Side-chain changes in an antibody Fv against a DUF6455 protein

Target, a DUF6455 domain-containing protein from Rhodobacterales: MQDPEKLRKHAVLLDRMAEAVGVDMQQEILNGGRLTVGELGDAVLRCCECSDPGFCGSWLDAQKTGAMQTPSFCRNSEMMARLRVE

Starting Fv: VH: QVQLQQPGAELVKPGASVKVSCKASGYISTSNALYWVKQRPGQGLEWIGRIFPSIGLSNYNQKFKGKATLTVDKSSSTAYMQLSSLTSEDSAVYYCAIDYGNLGSTIFYWGQGTSVTVSS VL: DIVMTQSQKFMSTSVGDRVSVTCKASQNVRNDLAWYQQKPGQSPKALIYSATTRASGVPDRFTGSGSGTDFTLTISNVQSEDLAEYFCQQHWSGPLTFGAGTKLELK

Co-folded model of the target and the binder:
């Protein structure tokens, strides 16, 4: 059972990761159907399986101008790569 | 493709330190990590730690905290692993390897390895 | 730590044979599994990543299968150059861990 605080923390990390790689998840849900609300929930749950969210935060803090791709430790790398395709 | 160049061998005395270099050629983004791996005969391969060379951020296998220190010199595109307080247990081949994958995949490109021998 | 177990340390084979190298993870690693080939005196070479995807330049006689905890590398029509050590590696959770390896030898 996931702790509600853990879920909120990872939803924030997921949003920060999407922003870092140039993915607008809200727009993908609203405009294109390329991301459903259910898929977003699944992505948060995958993020909660990360063994080192503090390191993830540190990596995100170091991104000044955006990144071309997620780092290899990101459990949502496949989703982010799919959504980056123009 | 990135290529990684390591020195072939280091002979060191117990109790000393050694600094193993890994020079990268080619492009390395903020998303690419360079890993250090230890290989001893009969012990298999052990991950020591990783560093993201373009940002200097690193983390370690808990087993190697205090033993290994990872750094980068960005001007020369060279990563370093320092091993301290050497014992015979540290005699091994050490590889650097870079994760250059994308799209949810991880593809490592390996250096040729550095044979560290700790000899009394 | 996630333990990667390769139960066979040595396997004897002949050119032209079909061999299977197995790898078991102590917990679910999804598809975050790679296979490497290492010849004496050489660095490891990636064969398979994401459990089933062949790396560039790897002959199609190398096939990865499995997911979760049970993984197999299959080499069909073994060639003399395939006589090497093979090991699996998971990257689902840190620390990254490797199987102990399986040495493929000529009969």
């Amino acid at each position: 059972m996931q702790d509600p605080e853990k879920l909120r923390k990872h939803a924030v990390l997921l949003d920060r990761m999407a922003e870092a790689v140039g993915v607008d998840m809200q727009q993908e849900i609203l405009n294109g159907g390329r991301l459903t609300v259910g898929e977003l929930g699944d992505a948060v749950l995958r993020c909660c399986e990360c063994s080192d969210p503090g390191f993830c935060g540190s990596w995100l803090d170091a991104q000044k101008t955006g990144a071309m791709q997620t780092p290899s430790f990101c459990r949502n790398s496949e989703m982010m790569a799919r959504l980056r395709v123009e | 493709q990135v290529q990684l160049q390591q020195p072939g061998a280091e002979l060191v005395k117990p109790g000393a330190s050694v600094k193993v270099s890994c020079k990268a050629s080619g492009y390395i983004s903020t998303s690419n990590a360079l890993y250090w791996v230890k290989q001893r005969p009969g012990q298999g391969l052990e991950w020591i730690g990783r560093i993201f060379p373009s940002i200097g951020l690193s983390n370690y296998n808990q087993k190697f905290k205090g033993k290994a220190t990872l750094t980068v010199d960005k001007s020369s595109s060279t990563a370093y692993m320092q091993l301290s307080s050497l014992t015979s247990e540290d005699s091994a081949v050490y590889y650097c390897a870079i994760d250059y994958g994308n799209l949810g995949s991880t593809i490592f490109y390996w250096g040729q390895g550095t044979s560290v021998t700790v000899s009394s | 730590d996630i333990v990667m177990t390769q139960s066979q340390k040595f396997m004897s084979t002949s050119v032209g044979d079909r061999v299977s190298v197995t790898c078991k993870a102590s917990q679910n690693v999804r598809n975050d599994l790679a296979w490497y080939q290492q010849k004496p005196g050489q660095s490891p070479k990636a064969l398979i990543y994401s459990a089933t995807t062949r790396a560039s330049g790897v002959p199609d006689r190398f096939t990865g299968s499995g997911s979760g905890t049970d993984f197999t590398l299959t080499i069909s029509n073994v060639q003399s150059e395939d006589l090497a050590e093979y090991f699996c590696q998971q990257h689902w959770s840190g620390p990254l861990t490797f199987g102990a390896g399986t040495k493929l030898e000529l009969k």

Residues are numbered sequentially along each chain, not by an antibody scheme. Every structure and every gain or loss described here was computed, not measured.

The site included a helical face (target Phe55, Ser58, Trp59, Ala62) and the loop after it (Gln63 through Arg75). Heavy-chain CDR-H2 covered the helix and nearby Pro71 and Phe73, while CDR-H1 and CDR-H3 hydrogen-bonded to Trp59, Gln63, Gln69 and Ser72. Light-chain Arg30 formed a salt bridge with target Glu49, and light-chain Trp92 lay against Glu49 and Arg75. Each mutant was built on and compared with the template, the best design up to that point.

1. Heavy-chain Thr30Pro and Ser54Leu were made together. Thr30, in CDR-H1, hydrogen-bonded to target Gln63 and, through its backbone, to Trp59; Ser54, in CDR-H2, had no stable contact. Grafting the pair onto the template greatly loosened its predicted grip. No reliable complex emerged. Proline lacks both a hydroxyl and a backbone NH, which may have mattered, but the two changes could not be separated.

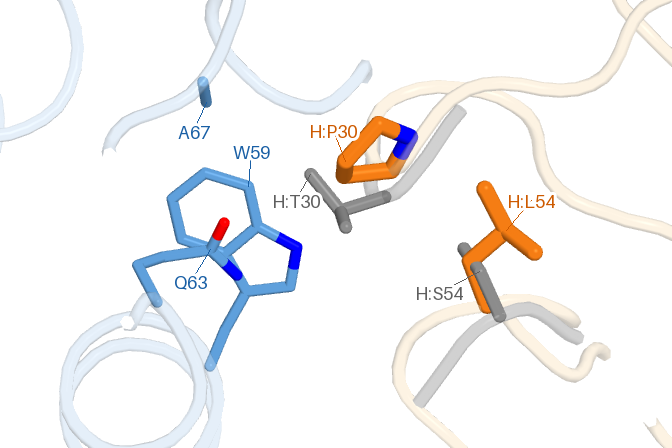
Heavy-chain Thr30Pro and Ser54Leu, overlaid on the template's pose near target Trp59, Gln63 and Ala67, with old side chains gray, new ones orange and target residues blue. Each close-up shows one of several predicted models, with close polar atoms joined by dashes; the description keeps to bonds found in a majority of the models.

2. Heavy-chain Thr30Gln replaced the same hydrogen-bonding threonine, and heavy-chain Arg50Lys replaced a CDR-H2 residue resting on target Phe73. Against the template, this mutant was predicted to bind far more weakly. Its placement was uncertain. Glutamine holds its polar group farther out than threonine, and lysine lacks arginine's flat guanidinium, so either contact could have suffered.

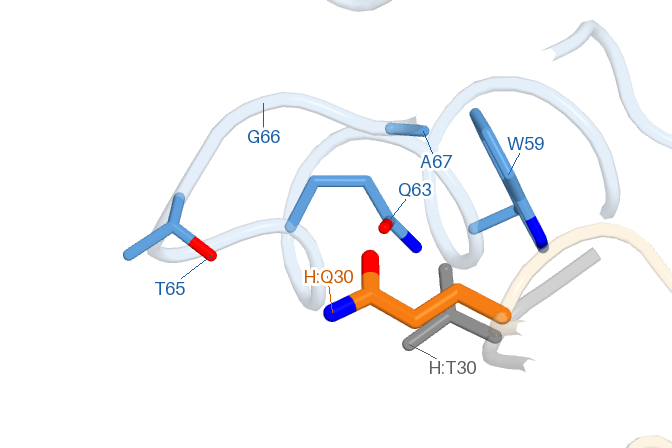
Heavy-chain Thr30Gln with target Trp59, Gln63, Thr65, Gly66 and Ala67.

3. Heavy-chain Ser31Leu was paired with heavy-chain Asn59Val. Ser31, in CDR-H1, lay against target Gln69 and hydrogen-bonded to its backbone; Asn59, in CDR-H2, touched Phe55. The computed consequence for complex formation was a large loss. The Fv found no convincing position. Leucine cannot supply serine's side-chain hydrogen bond, a plausible cause, though the valine may have contributed.

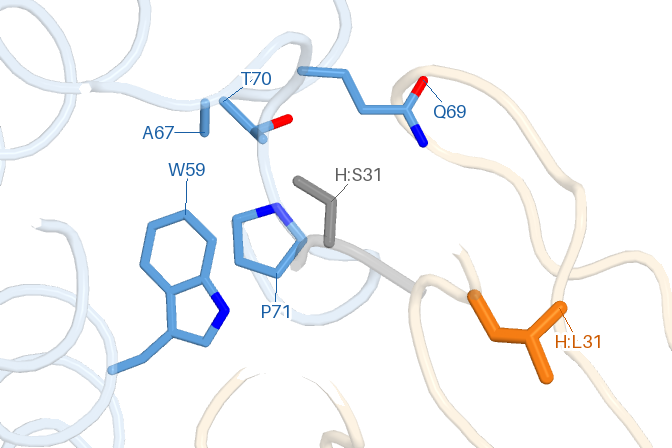
Heavy-chain Ser31Leu, overlaid on the template's pose, with target Trp59, Ala67, Gln69, Thr70 and Pro71.

4. Heavy-chain Ser54Gln and Ser105Lys replaced serines in CDR-H2 and CDR-H3, neither in steady contact with the target. Adding them improved the template's predicted grip, and the mutant became the new template. Neither new side chain made a steady contact, so the contacts did not explain the gain. Lysine might have suited the negative charge of nearby target Glu78, but its effect was not isolated.

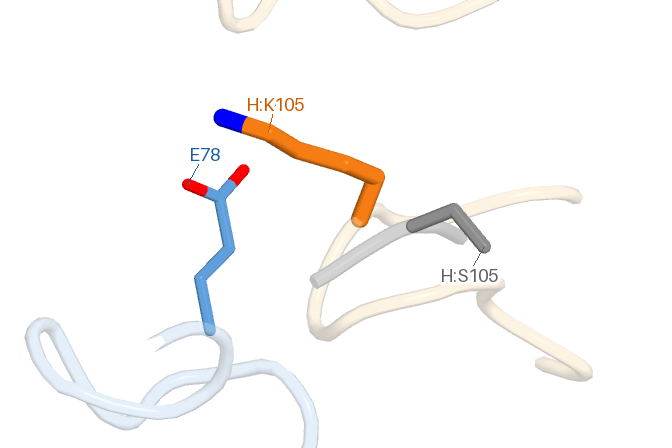
Heavy-chain Ser105Lys with target Glu78.

5. Heavy-chain Ser31Met was combined with light-chain Ser93Phe. Ser31 bonded to the target Gln69 backbone, and Ser93, in CDR-L3, grazed target Ser51. The mutant was expected to bind much more weakly than the template. No dependable structure of the complex resulted. Both changes put large nonpolar groups where small hydroxyls had faced polar partners, and either might have crowded the interface.

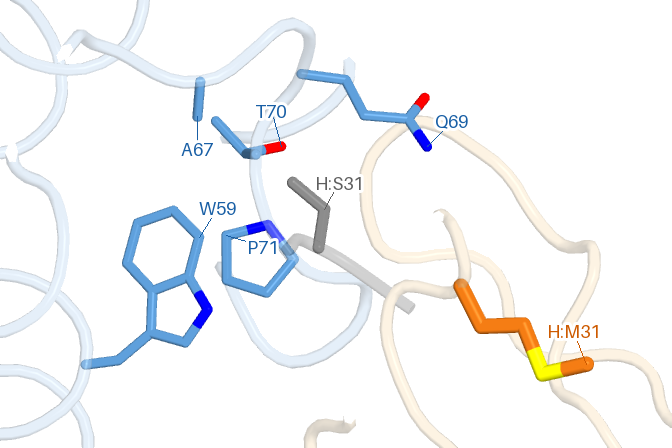
Heavy-chain Ser31Met, overlaid on the template's pose, with target Trp59, Ala67, Gln69, Thr70 and Pro71.

6. Heavy-chain Thr30Met was made alone, at the residue bonded to target Trp59 and Gln63. The modelled effect on complex formation was a loss. Methionine only brushed Trp59, Gln63, Gly66 and Ala67, and both hydrogen bonds were gone. This suggested that a short polar side chain suited the spot better than a long flexible one, consistent with the proline and glutamine mutants.

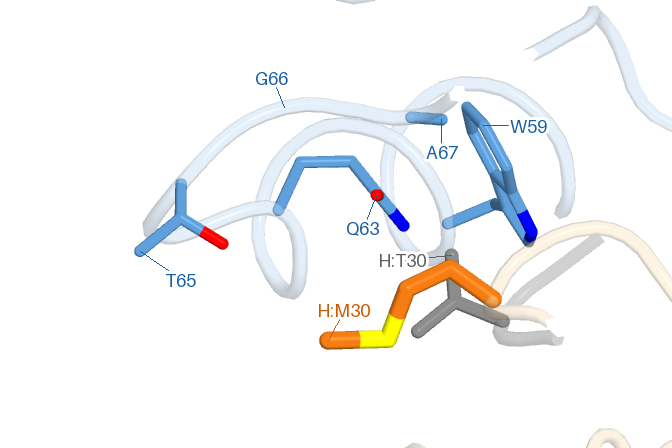
Heavy-chain Thr30Met with target Trp59, Gln63, Thr65, Gly66 and Ala67.

7. Heavy-chain Ser29His and Leu57Phe came next. Ser29, in CDR-H1, lightly touched target Gln69, while Leu57, in CDR-H2, nestled against Phe55, Ser58 and Trp59. Introducing both sharply weakened the predicted hold on the target. The binding mode was unresolved. A rigid ring may have fitted the helical face less well than leucine, although histidine could also have been responsible.

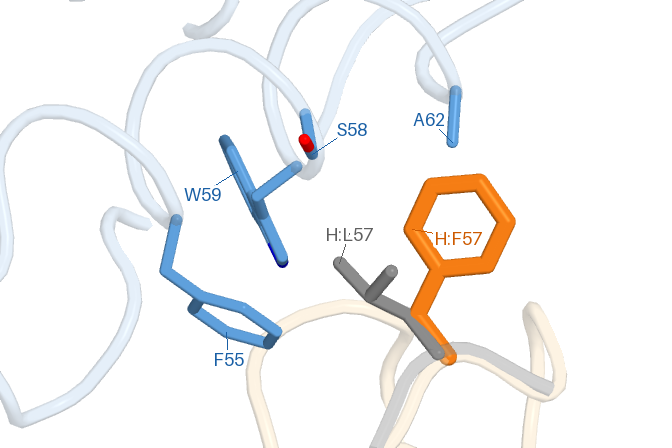
Heavy-chain Leu57Phe with target Phe55, Ser58, Trp59 and Ala62.

8. Heavy-chain Ser31His was joined by heavy-chain Asp99Leu. Ser31 bonded to the target Gln69 backbone, and Asp99, in CDR-H3, had bonded to Ser72 in the starting model. Compared with the template, predicted binding was far weaker. No trustworthy arrangement was found. Histidine is polar but much larger than serine, and leucine cannot replace a carboxylate, so two links to the target loop may have failed together.

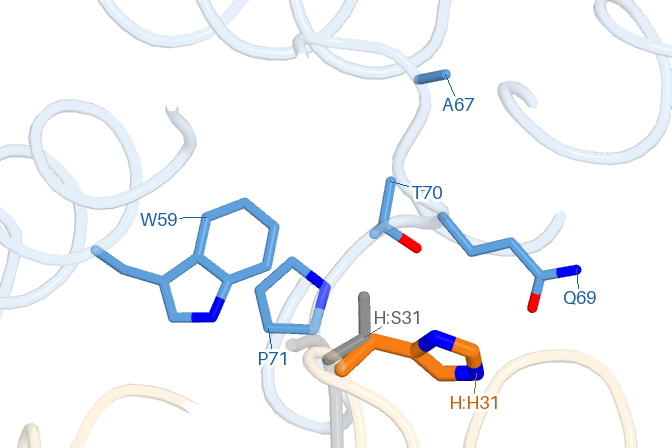
Heavy-chain Ser31His with target Trp59, Ala67, Gln69, Thr70 and Pro71.

9. Heavy-chain Gly101Asn was a single change in CDR-H3. The glycine's initial backbone bond to target Gln69 was no longer steady in the template. The computed result for complex formation was a large gain, and this mutant became the template. Asn101 lay against Gln69 and hydrogen-bonded to the Thr70 backbone. Heavy-chain Tyr35 regained a bond to target Ser72, the heavy-chain Gly104 backbone bonded to Ser77, and heavy-chain Lys105 settled against Glu78. A short amide suits exposed backbone, and replacing glycine probably also steadied CDR-H3.

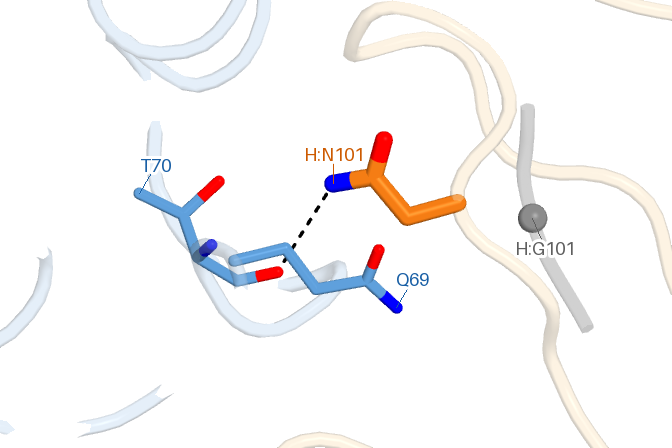
Heavy-chain Gly101Asn with target Gln69 and Thr70.

10. Heavy-chain Phe52Tyr and Gly104Tyr were combined. Phe52, in CDR-H2, sat among target Phe55, Trp59, Pro71 and Phe73; Gly104 made the backbone bond to Ser77. Together they greatly loosened the modelled grip. Tyr52 kept the same neighbours and Tyr104 leaned on Ser77, Glu78 and Ala81, but the backbone bond disappeared. So did the contacts of heavy-chain Lys105 with Glu78 and light-chain Trp92 with Glu49. A hydroxyl in a nonpolar patch or a displaced CDR-H3 could have been the cause.

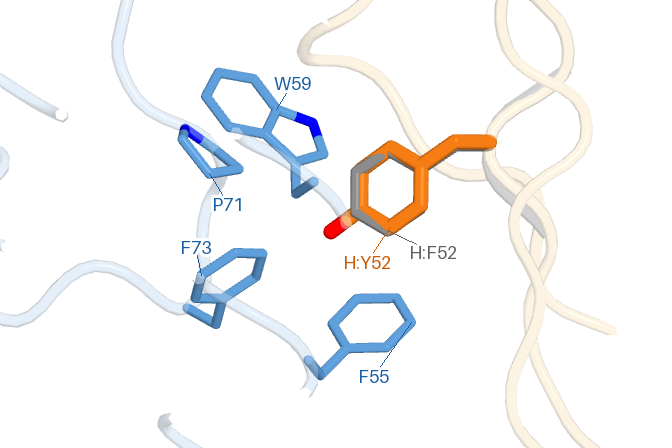
Heavy-chain Phe52Tyr with target Phe55, Trp59, Pro71 and Phe73.

11. Heavy-chain Thr30Leu and Ser31Trp replaced the adjacent residues bonded to target Trp59, Gln63 and Gln69. This mutant was predicted to bind far less tightly than the template. It could not be placed reliably. Losing both hydroxyls while adding bulk probably kept CDR-H1 from seating against the target.

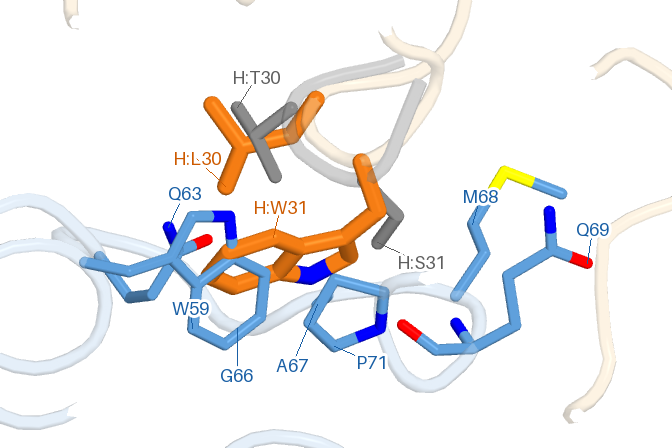
Heavy-chain Ser31Trp and Thr30Leu, overlaid on the template's pose, with target Trp59, Gln63, Gly66, Ala67, Met68, Gln69 and Pro71.

12. Heavy-chain Ser31Met was tried with heavy-chain Tyr35His, both in CDR-H1. Ser31 bonded to the target Gln69 backbone and Tyr35 to Ser72. The expected effect on complex formation was a large loss. No well-defined complex appeared. Histidine may have been too short to reach Ser72. Every larger residue at position 31 had accompanied a steep decline, pointing to a need for serine, though always alongside another change.

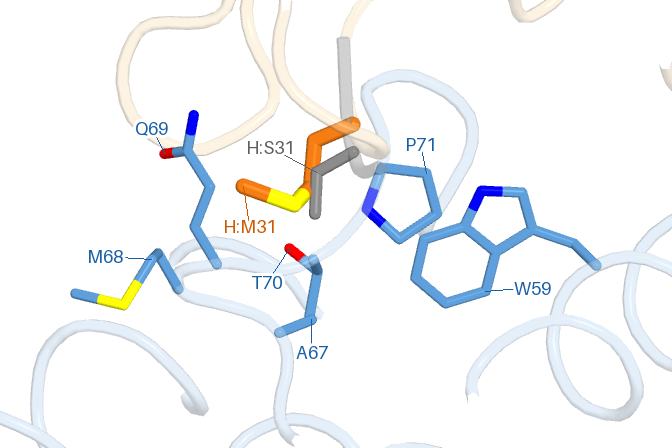
Heavy-chain Ser31Met with target Trp59, Ala67, Met68, Gln69, Thr70 and Pro71.

13. Heavy-chain Ala33Glu was paired with light-chain Ser93Asp. Ala33, in CDR-H1, had no lasting contact, and Ser93 skimmed target Ser51. Grafting them onto the template improved its predicted grip, and both were carried forward. Glu33 hydrogen-bonded to target Ser72 and Asp93 to Ser51, while heavy-chain Ser29 came to rest on Met68. Heavy-chain Tyr35 and Asp99 lost their bonds to Ser72, and heavy-chain Ile55 lost contact with Trp59. Carboxylates accept hydrogen bonds well from serine hydroxyls, which may have outweighed those losses; neither change was tested alone.

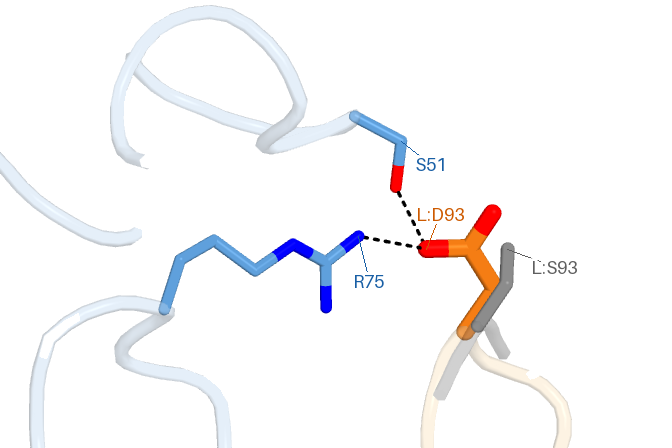
Light-chain Ser93Asp with target Ser51 and Arg75.

14. Light-chain Ser50Leu changed a CDR-L2 residue in slight contact with target Glu78. Relative to the template, computed binding was much weaker. Leu50 made no steady contact. Heavy-chain Glu33 gained contacts with target Ser72, but heavy-chain Lys105 left Glu78 and heavy-chain Thr106 left Ser72. The larger nonpolar side chain, ill suited to an acidic neighbour, may have nudged CDR-H3 out of place.

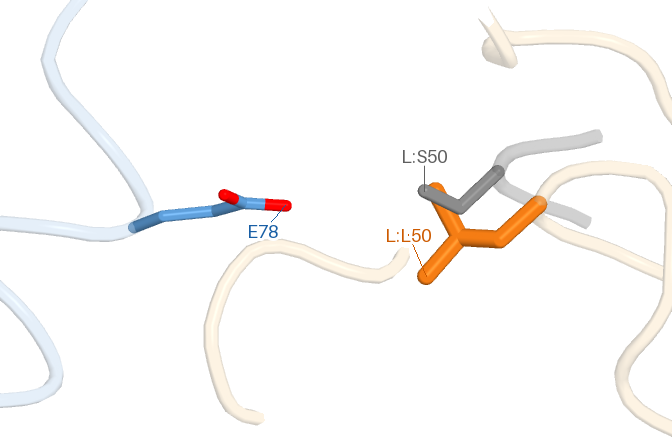
Light-chain Ser50Leu with target Glu78.

15. Heavy-chain Asn32Ala and Leu57Pro were made together. Asn32, in CDR-H1, grazed target Gln69, and Leu57 covered Phe55, Ser58 and Trp59. The predicted consequence for complex formation was a large loss. Ala32 had no steady contact, and Pro57 touched only Ser58. Heavy-chain Ser29 left Met68 and heavy-chain Lys105 left Glu78. Heavy-chain Glu33 gained contacts with Ser72 and Phe73, and heavy-chain Arg50 formed a salt bridge with Asp52, but these did not compensate. Uncovering the two aromatic rings was a likely cost, though the alanine's share was unknown.

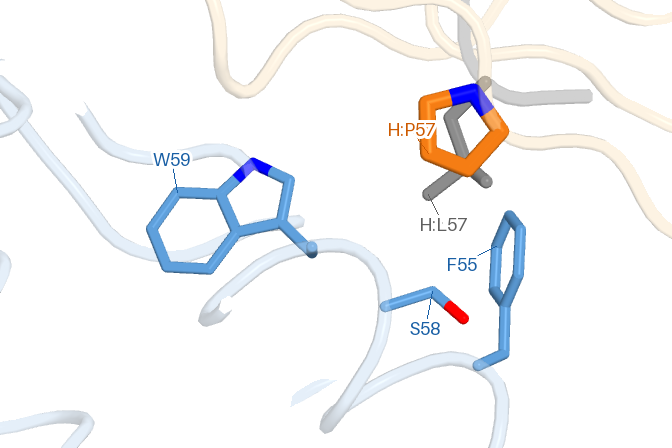
Heavy-chain Leu57Pro with target Phe55, Ser58 and Trp59.

The best design was mutant 13, carrying heavy-chain Ala33Glu, Ser54Gln, Gly101Asn and Ser105Lys with light-chain Ser93Asp. Its interface was modelled with confidence, and it was predicted to bind far better than the starting Fv.

Final Fv: VH: QVQLQQPGAELVKPGASVKVSCKASGYISTSNELYWVKQRPGQGLEWIGRIFPQIGLSNYNQKFKGKATLTVDKSSSTAYMQLSSLTSEDSAVYYCAIDYNNLGKTIFYWGQGTSVTVSS VL: DIVMTQSQKFMSTSVGDRVSVTCKASQNVRNDLAWYQQKPGQSPKALIYSATTRASGVPDRFTGSGSGTDFTLTISNVQSEDLAEYFCQQHWDGPLTFGAGTKLELK

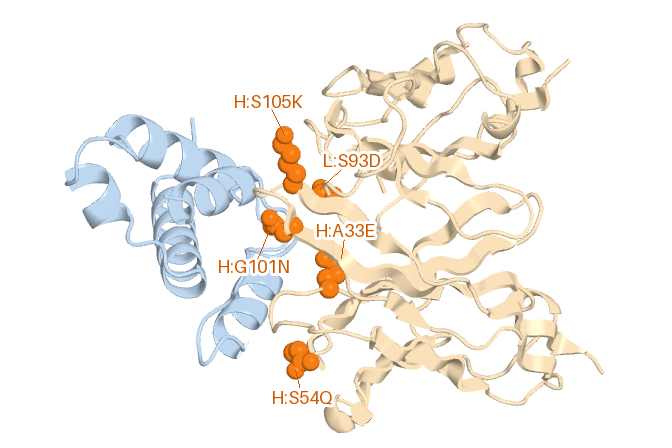
The final complex, with the target pale blue, the Fv pale orange and side chains that differ from the start as orange spheres.

The predictions favored a nonpolar core bordered by closely fitted polar contacts. Heavy-chain Phe52 and Leu57 covered target Phe55 and Trp59, with Phe52 also reaching Pro71 and Phe73, heavy-chain Ile55 on Ala62 and heavy-chain Asn59 on Phe55. Beside that core, small hydroxyl residues were preferred at heavy-chain 30 and 31, facing Gln63 and the Gln69 backbone. Asparagine at heavy-chain 101, against Gln69, gave the clearest single gain. Acids at heavy-chain 33 and light-chain 93 were favored as a pair, bonding to Ser72 and Ser51. Light-chain Arg30 and Trp92 held Glu49, with Trp92 also on Arg75, and heavy-chain Lys105 rested on Glu78, a contact missing from three much poorer mutants.

The predictions argued most directly against methionine at heavy-chain 30 and leucine at light-chain 50. On the weaker evidence of paired changes, they also argued against enlarging heavy-chain Ser31, replacing heavy-chain Leu57 with phenylalanine or proline, and putting tyrosines at heavy-chain 52 and 104.